Replacements in a minibinder against a FAS1-like dehydratase domain

The target was a FAS1-like dehydratase domain-containing protein from Bacillales.

Target sequence: MNSVRHRILMTAEWISDYAQSIEAPVQTTNGNLIAPSTMPIIFWQAFDIPWLSKGEPLLHGSQRFSYQAPITAGMTLDCELALTSKVQKDGRQGKLTFYTHTLVCKCEDELIVTAETVLIRVGDDHDEKMHNG

Starting binder sequence: ETVELSNEVARVAFLMMRVGPFFLIEKQREVLAALSPEERALLGEFYATAEELRQVPPSLRKDPDEPAPLDIDLDLDESGPPPRYRARITRRL

The two are predicted to dock like this:
């Protein structure tokens, strides 16, 4: 239901630029740059995500990456980002809402990496998406 | 094989990703520039560990240049004060 798809071209330039931005060493396999293991976090910027409100204050609760193969320069990734869970819990400062997103990235129909991102909203459990443009 | 990194390493790794899917591109240079030399070393430890774990003995892979599958787990545990950061990197065989 709440999912978006985007095809992402992994260029050597983009991989190198990300690696520099986090001071990660640049690695290669068979002469192709390998994306730093955390790079899928910035894939979110490639999506138009209609269920997330601009400017909503969310905390980053957890981040997981599960690689079946490294991401390398020259790959075209078919990626799907989905909101897969919404769970409310009580916290010391009131209600906490946990939003779990799952990112699945495939190259030529083979799974490369999945990522799970848990974001936390503190406060009321009402959804206010309609007020952010 | 699993390596659990220190709370301090996990915190810095989280900080670099906490600029988040919404803010990472716009804030990344600012976050990096604000890190102390000690924090830069911790970030380096995180990435060096991931790279070390990608290495698989050739007898376990068809292609000796093919890196191992990895799981990377970062968590913020707020169940008790103070909050704790956890980072775990697992090589899957």
């Amino acid at each position: 239901m709440n999912s978006v798809r985007h095809r992402i071209l992994m260029t050597a330039e983009w991989i190198s630029d990300y690696a520099q931005s986090i001071e990660a060493p640049v690695q290669t396999t068979n002469g192709n740059l390998i994306a730093p293991s955390t790079m899928p976090i910035i894939f979110w910027q490639a999506f138009d995500i209609p269920w997330l409100s601009k400017g909503e204050p969310l905390l980053h609760g957890s981040q997981r990456f599960s690689y079946q193969a490294p991401i390398t320069a020259g790959m075209t990734l078919d990626c799907e980002l989905a909101l897969t869970s919404k769970v409310q819990k009580d916290g010391r400062q009131g209600k906490l809402t946990f939003y779990t997103h799952t990112l699945v990235c495939k190259c030529e129909d083979e799974l490369i990496v999945t990522a799970e991102t848990v974001l936390i909203r503190v406060g009321d459990d009402h959804d206010e998406k309609m007020h952010n443009g | 094989e699993t390596v659990e990194l220190s709370n301090e390493v996990a915190r810095v790794a989280f900080l670099m990703m906490r600029v988040g899917p919404f803010f990472l591109i716009e804030k990344q240079r600012e976050v990096l520039a604000a890190l102390s030399p000690e924090e830069r070393a911790l970030l380096g430890e995180f990435y060096a560990t991931a790279e070390e774990l990608r290495q698989v003995p050739p007898s376990l892979r068809k292609d000796p240049d093919e890196p191992a599958p990895l799981d990377i787990d970062l968590d913020l545990d707020e169940s008790g004060p103070p909050p704790r950061y956890r980072a775990r990197i697992t090589r899957r065989l």

All structures and binding outcomes here were predicted by computer, and none was measured.

Step 1. The binder received F14N/D71N. F14, in its first helix, had rested on target H60, G61 and S62, and its strand residue D71 had hydrogen-bonded to target S66. Predicted binding was greatly weakened relative to the starting design, which was retained. The variant could not be placed reliably. Losing the aromatic cover over the target strand was a plausible cause, though D71N may have contributed.

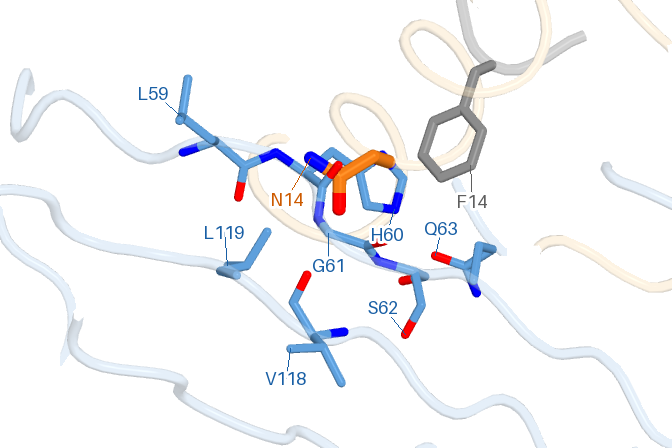
F14N laid onto the earlier pose near target H60, G61 and S62, with the old side chain gray, the new one orange and target residues blue. Dashes in these pictures mark polar contacts in a single prediction; the text counts only contacts that most of the models share.

Step 2. L32F/P67V changed a residue of the binder's second helix that had touched target E23, and a loop proline that had met target P70. With these replacements, the complex was predicted to be far less stable, and both were dropped. No dependable arrangement emerged. Phenylalanine may have been too bulky, or the loop may have needed proline's rigidity.

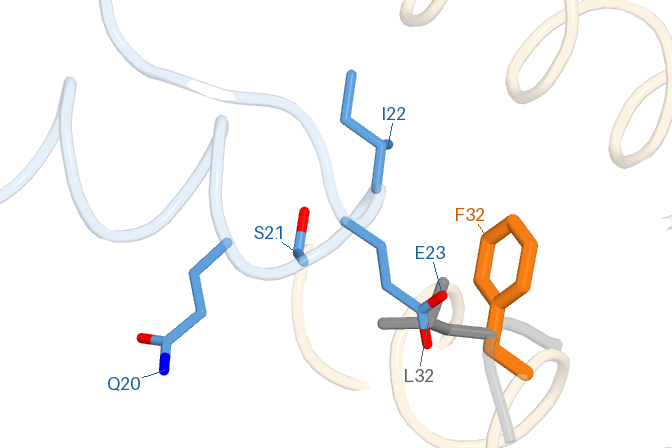
L32F beside target Q20, S21, I22 and E23.

Step 3. Next came L43V/L74S. Binder L43, in the third helix, had grazed target I22, while strand residue L74 had packed against target Q63 and paired with its backbone. Binding suffered badly in the prediction, and neither replacement was kept. The binder's position was left uncertain. Serine can make the same backbone bond, so lost side-chain packing seemed the likelier explanation.

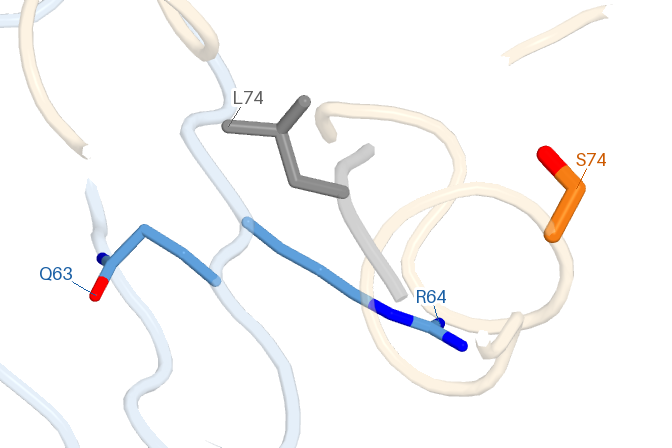
L74S laid onto the earlier pose, with target Q63 and R64.

Step 4. I72R/L76I altered the binder strand. I72 had contacted target S37 and F65, pairing with the latter's backbone, and L76 had paired with target G61. The computed call was much weaker binding than the best design so far, so the pair was discarded. No convincing complex formed. A charged arginine probably suited the hydrophobic site beside target F65 poorly, although it was not tested alone.

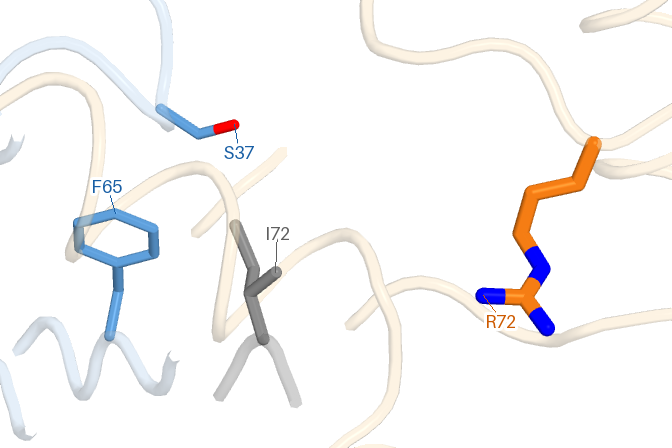
I72R superimposed on the earlier pose, with target S37 and F65.

Step 5. F46Y/E51K fell in the binder's third helix, where F46 had leaned on target T38 and E51 on target Q27. A binder carrying both was expected to form a far less stable complex and was set aside. It had no trustworthy placement, so contacts could not show whether the added hydroxyl or the reversed charge mattered.

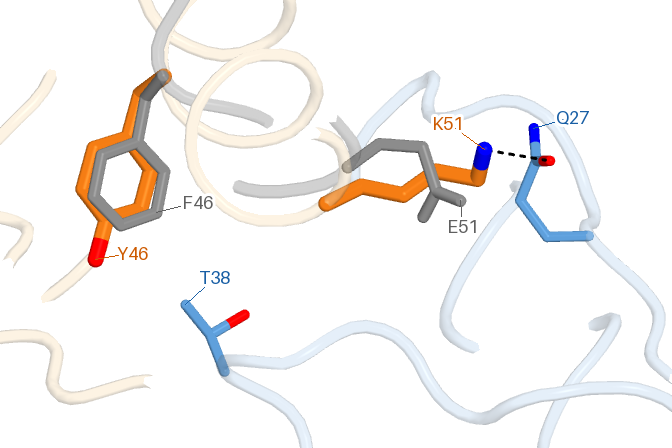
F46Y/E51K near target Q27 and T38.

Step 6. L43V was paired with Y47S. Binder L43 had brushed target I22, and Y47 had lain against target I22, A24 and T38, hydrogen-bonding to the last. Predicted binding suffered heavily, and the starting design stood. The binding geometry was unresolved. Serine was probably too short to span the tyrosine's patch, though L43V, shared with step 3, also remained suspect.

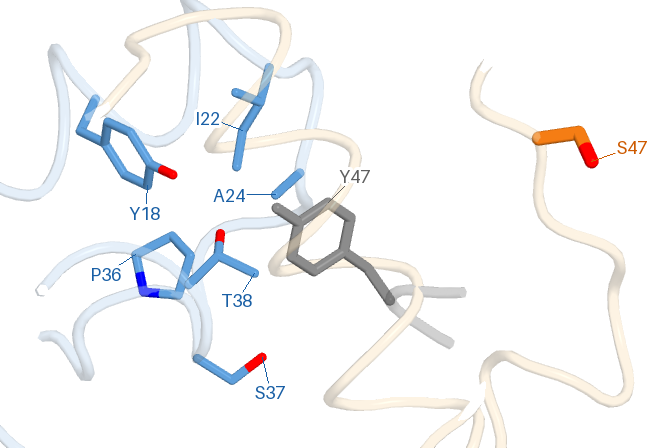
Y47S laid onto the earlier pose, near target I22, A24 and T38.

Step 7. R40F/L74A replaced binder R40, which had formed a salt bridge from the third helix to target E23, and L74, the partner of target Q63. Modelled binding was greatly weakened relative to the best design so far, and both were dropped. No reliable complex was obtained. Phenylalanine cannot pair with a charge and alanine offers little packing, so either could have been responsible.

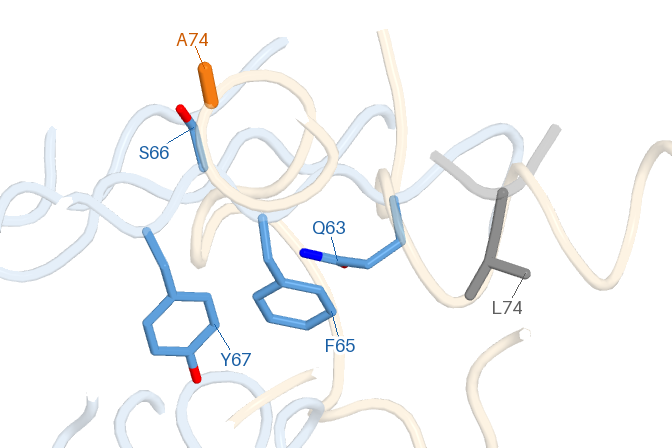
L74A superimposed on the earlier pose, near target Q63 and F65.

Step 8. The replacements were I25E/G44R. Binder I25, in the second helix, had rested on target I42, while G44, in the third, had no lasting target contact. With both, the complex was predicted to be more stable, and this became the best design so far. E25 still touched target I42 and gained a hydrogen bond to W14 and a backbone hydrogen bond to Q45. R44 formed a salt bridge with target E23. Binder L32 reached target S21, while binder Q28 lost its hold on Y18 and S21. The new polar pairings probably helped, but their shares could not be separated.

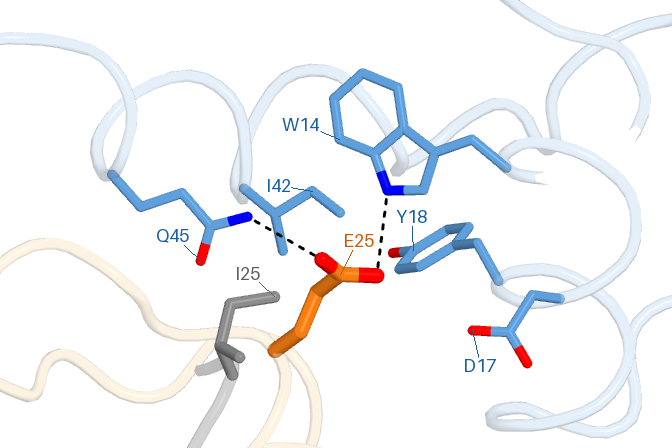
I25E among target W14, D17, Y18, I42 and Q45.

Step 9. R29K/R92M removed two binder arginines. R29, in the second helix, had touched target S21, and loop residue R92 had hydrogen-bonded to the backbone of target Y67. Computed binding suffered greatly, and both arginines were retained. The variant sat differently, with K29 forming a salt bridge to target E13 and M92 only skimming target Q68, L111 and T114. One or both arginines may have helped set the earlier orientation.

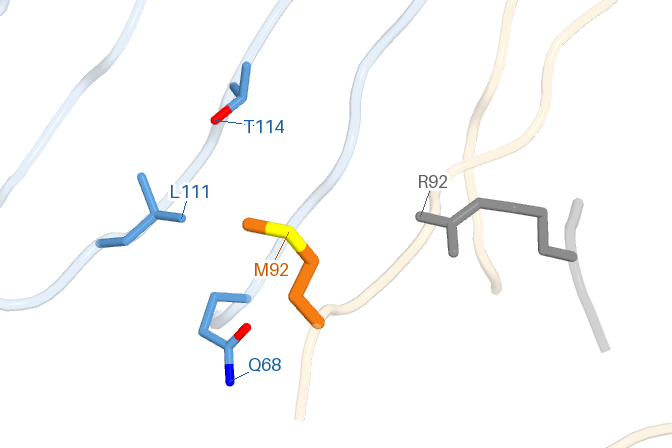
R92M near target Q68, L111 and T114, with the old binder laid onto the new pose.

Step 10. F14T/R54I changed the binder ring that had covered target H60, G61 and S62, and a third-helix arginine that had met target I34. The predicted call was weaker binding than the best design so far, so neither was kept. T14 made no persistent contact, and I54 only grazed target Q27, I34 and P70. New packing elsewhere, including binder F23 on target T117, apparently did not offset the shorter side chains.

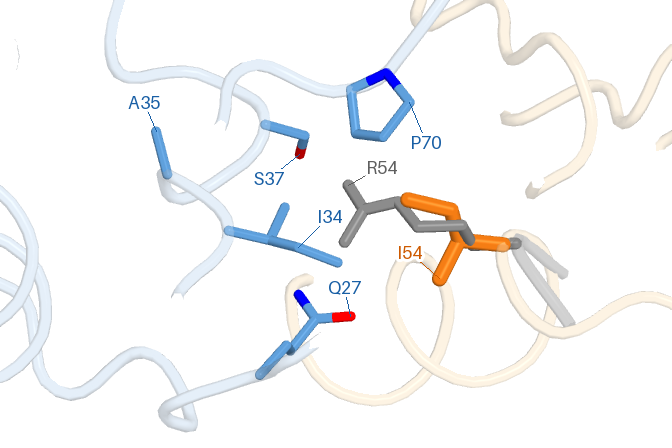
R54I near target Q27, I34 and P70.

Step 11. R29M/L74E followed. Binder R29 had lain against target S21, and L74 had both packed and paired with target Q63. With these changes, the modelled complex was far less stable, and they were discarded. The binder found no convincing position. As with serine and alanine, a need for hydrophobic bulk at position 74 would fit, although each came with a second replacement.

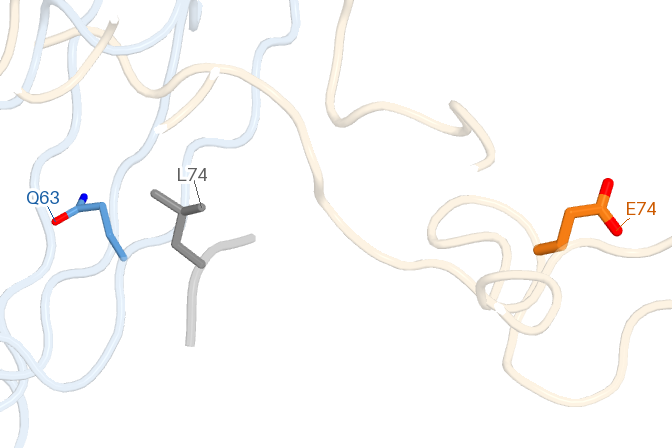
L74E laid onto the earlier pose beside target Q63.

Step 12. The binder received Q28L/D71M. Its Q28 had only brushed target Y18, I41 and I42, and D71 had hydrogen-bonded to target S66. Predicted binding was essentially unaffected, and the pair was not carried forward. L28 settled against target Y18 and M71 against target R64. The added packing may have roughly balanced the lost hydrogen bond.

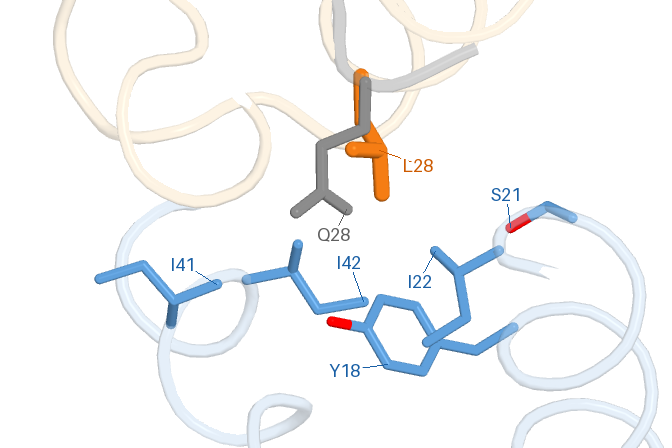
Q28L near target Y18, I41 and I42.

Step 13. V19L/L76S altered binder V19, a first-helix residue without stable target contact, and L76, which had packed and paired with target G61. Computed binding was much weakened relative to the best design so far, and both were dropped. No dependable placement resulted. Serine may have loosened the strand's end, or the larger leucine may have disturbed the binder's own fold.

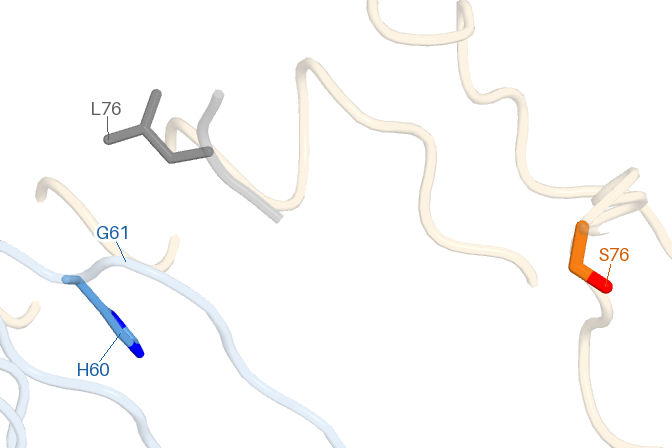
L76S superimposed on the earlier pose, with target H60 and G61.

Step 14. Next came L24G/L70Y. Binder loop residue L24 had grazed target Q45, and strand residue L70 had paired with the backbone of target Y67. With both replacements, the complex was expected to be more stable, and they were carried forward. Y70 kept the pairing, packed against target S37 and Y67, and hydrogen-bonded to S37. G24 hardly met the target. Elsewhere, binder P21 reached target W44, while the salt bridge from binder R44 and the hydrogen bond from binder Y47 to target T38 lapsed. The tyrosine's ring and hydroxyl offered a plausible explanation, though glycine may also have let the loop settle.

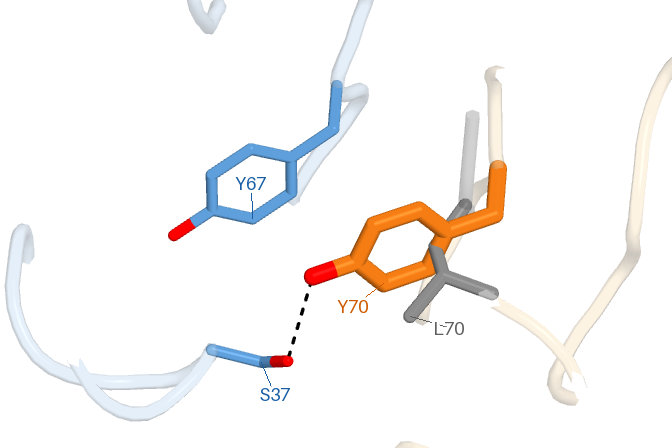
L70Y beside target S37 and Y67.

Step 15. R18H/R54K replaced binder R18, which had reached from the first helix to target H60, and R54, which had rested on target I34. Binding suffered severely in the prediction, and neither was kept. H18 still met target H60, but K54 only skimmed target I34, A35 and S37. Binder F22, E25 and Q28 each lost some packing, although R44 regained its salt bridge. Arginine's reach at position 54 may have mattered, as in step 10, but the contacts did not fully explain so large a drop.

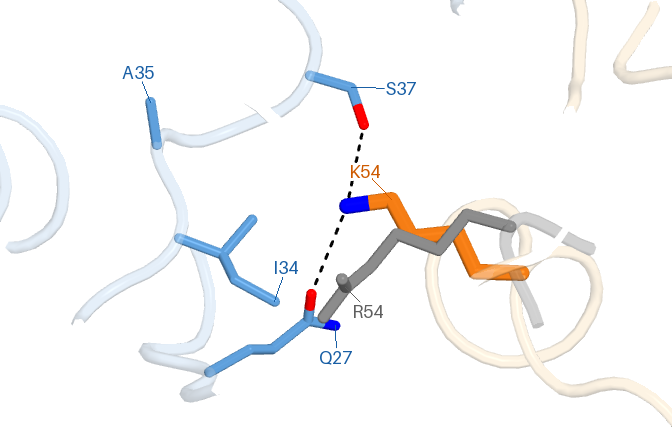
R54K near target Q27, I34, A35 and S37.

Step 16. The replacements were P21L/E25I. Binder P21, in the first helix, had touched target I41 and W44. E25 had hydrogen-bonded to target W14 and the Y18 backbone while packing against Y18, S21 and I42. Predicted binding improved relative to the best design so far, and both were kept. L21 held the proline's contacts and added target H60 and a backbone hydrogen bond to Q45. The restored I25 lay against target D17, Y18 and S21, and binder L32, R40 and L43 gained packing on target S21, E23 and I22, respectively. Leucine plausibly filled its largely hydrophobic site better, though its effect was not isolated.

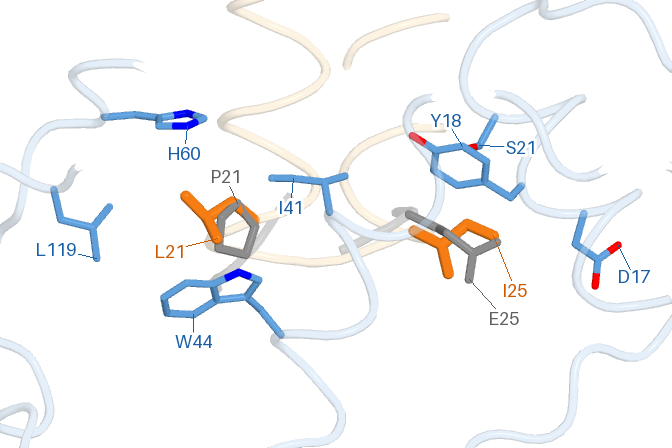
P21L/E25I among target D17, Y18, S21, I41, W44 and H60.

Step 17. F22Y/F23W enlarged two rings in the binder's first helix. F22 had contacted target L58, H60 and L119 and made a backbone hydrogen bond to Q45, which F23 had merely brushed. The modelled complex was about as stable as before, so the phenylalanines stayed. Y22 kept the Q45 bond and traded its packing for a hydrogen bond to the backbone of target L58, perhaps an even exchange. W23 remained peripheral.

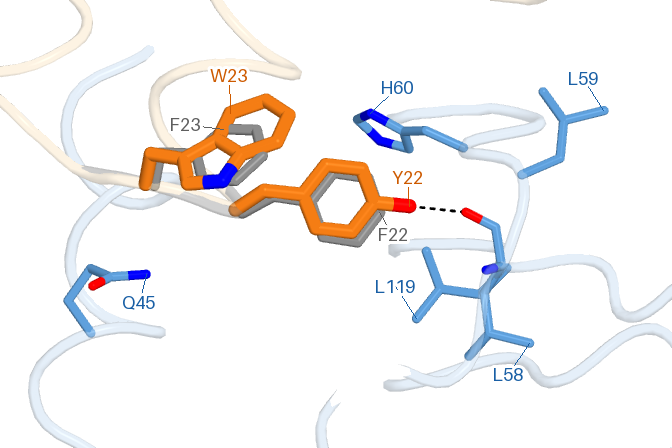
F22Y/F23W near target Q45, L58, H60 and L119.

Step 18. F14W/F23I changed binder F14, which had covered target H60, G61 and S62, and F23, which had grazed target Q45. Computed binding was little affected, and neither was adopted. W14 covered the same stretch, and I23 stayed marginal. Binder Y47 gained packing on target P36, while F22 and L76 of the binder lost backbone hydrogen bonds. Either aromatic ring seemed adequate at position 14, perhaps because the target's glycine left room for a flat side chain.

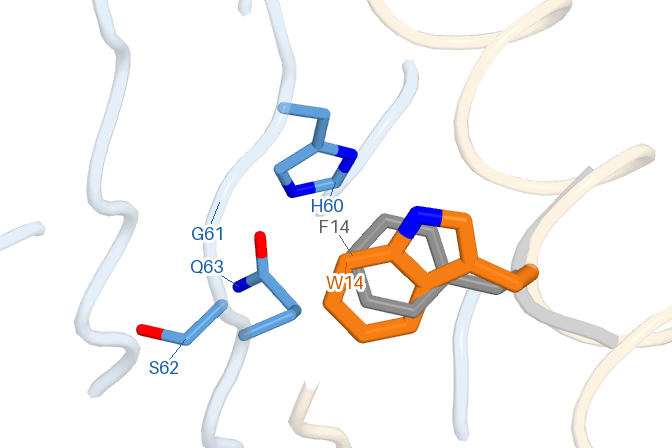
F14W over target H60, G61, S62 and Q63.

Step 19. The binder received I25E/D73Y. Its I25 had touched target D17, Y18 and S21, and strand residue D73 had formed a salt bridge with target R64. Predicted binding was about unchanged relative to the best design so far, which was retained. E25 hydrogen-bonded to target W14 and the Y18 backbone, while Y73 lay against target S62 and R64, possibly compensating for the lost salt bridge. Together with steps 8 and 16, this suggested that position 25 accepted either isoleucine or glutamate.

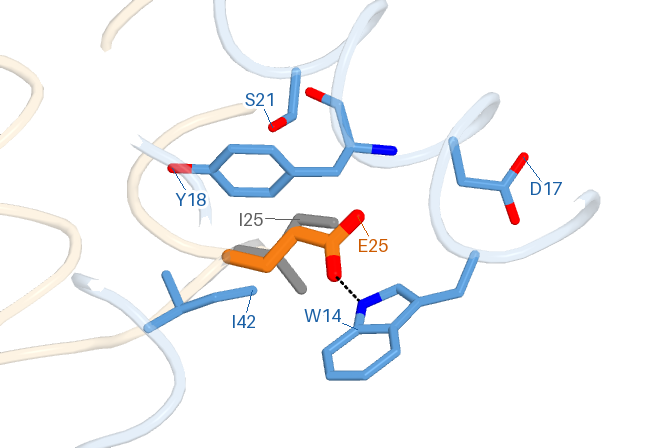
I25E beside target W14, D17, Y18, S21 and I42.

The overall best design came from step 16 and was predicted to bind far better than the start. It carried P21L/L24G/G44R/L70Y, with position 25 back at isoleucine.

Final binder sequence: ETVELSNEVARVAFLMMRVGLFFGIEKQREVLAALSPEERALLREFYATAEELRQVPPSLRKDPDEPAPYDIDLDLDESGPPPRYRARITRRL

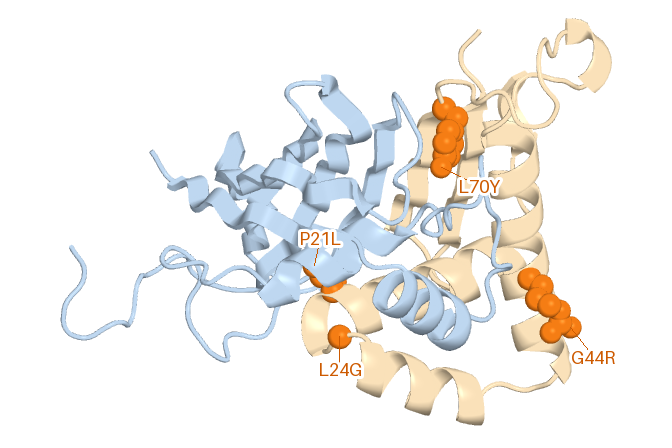
The whole final complex, with the target pale blue, the binder pale orange and side chains that differ from the start as orange spheres.

For this target, the predictions favored a binder strand whose positions 70, 72, 74 and 76 paired with the backbone of target Y67, F65, Q63 and G61. Tyrosine at 70, isoleucine at 72 and leucines at 74 and 76 suited that strand. In the binder's helices, they favored an aromatic ring at 14 over target H60 to S62, leucine at 21 against target I41 and W44, and tyrosine at 47 across target I22, A24 and T38. Binder arginines completed the favored interface, with 40 and 44 facing target E23, 54 on I34, and 29 and 92 at S21 and Y67. Binder positions 22, 23, 25, 28 and 73 appeared more permissive.

The predictions disfavored variants that put small or charged residues in place of the binder's large hydrophobic ones at 14, 47, 72, 74 or 76, or that replaced its contacting arginines, even with lysine. Seemingly modest pairs such as L32F/P67V also fared badly. Because replacements always came in pairs, each single-position preference remained an inference.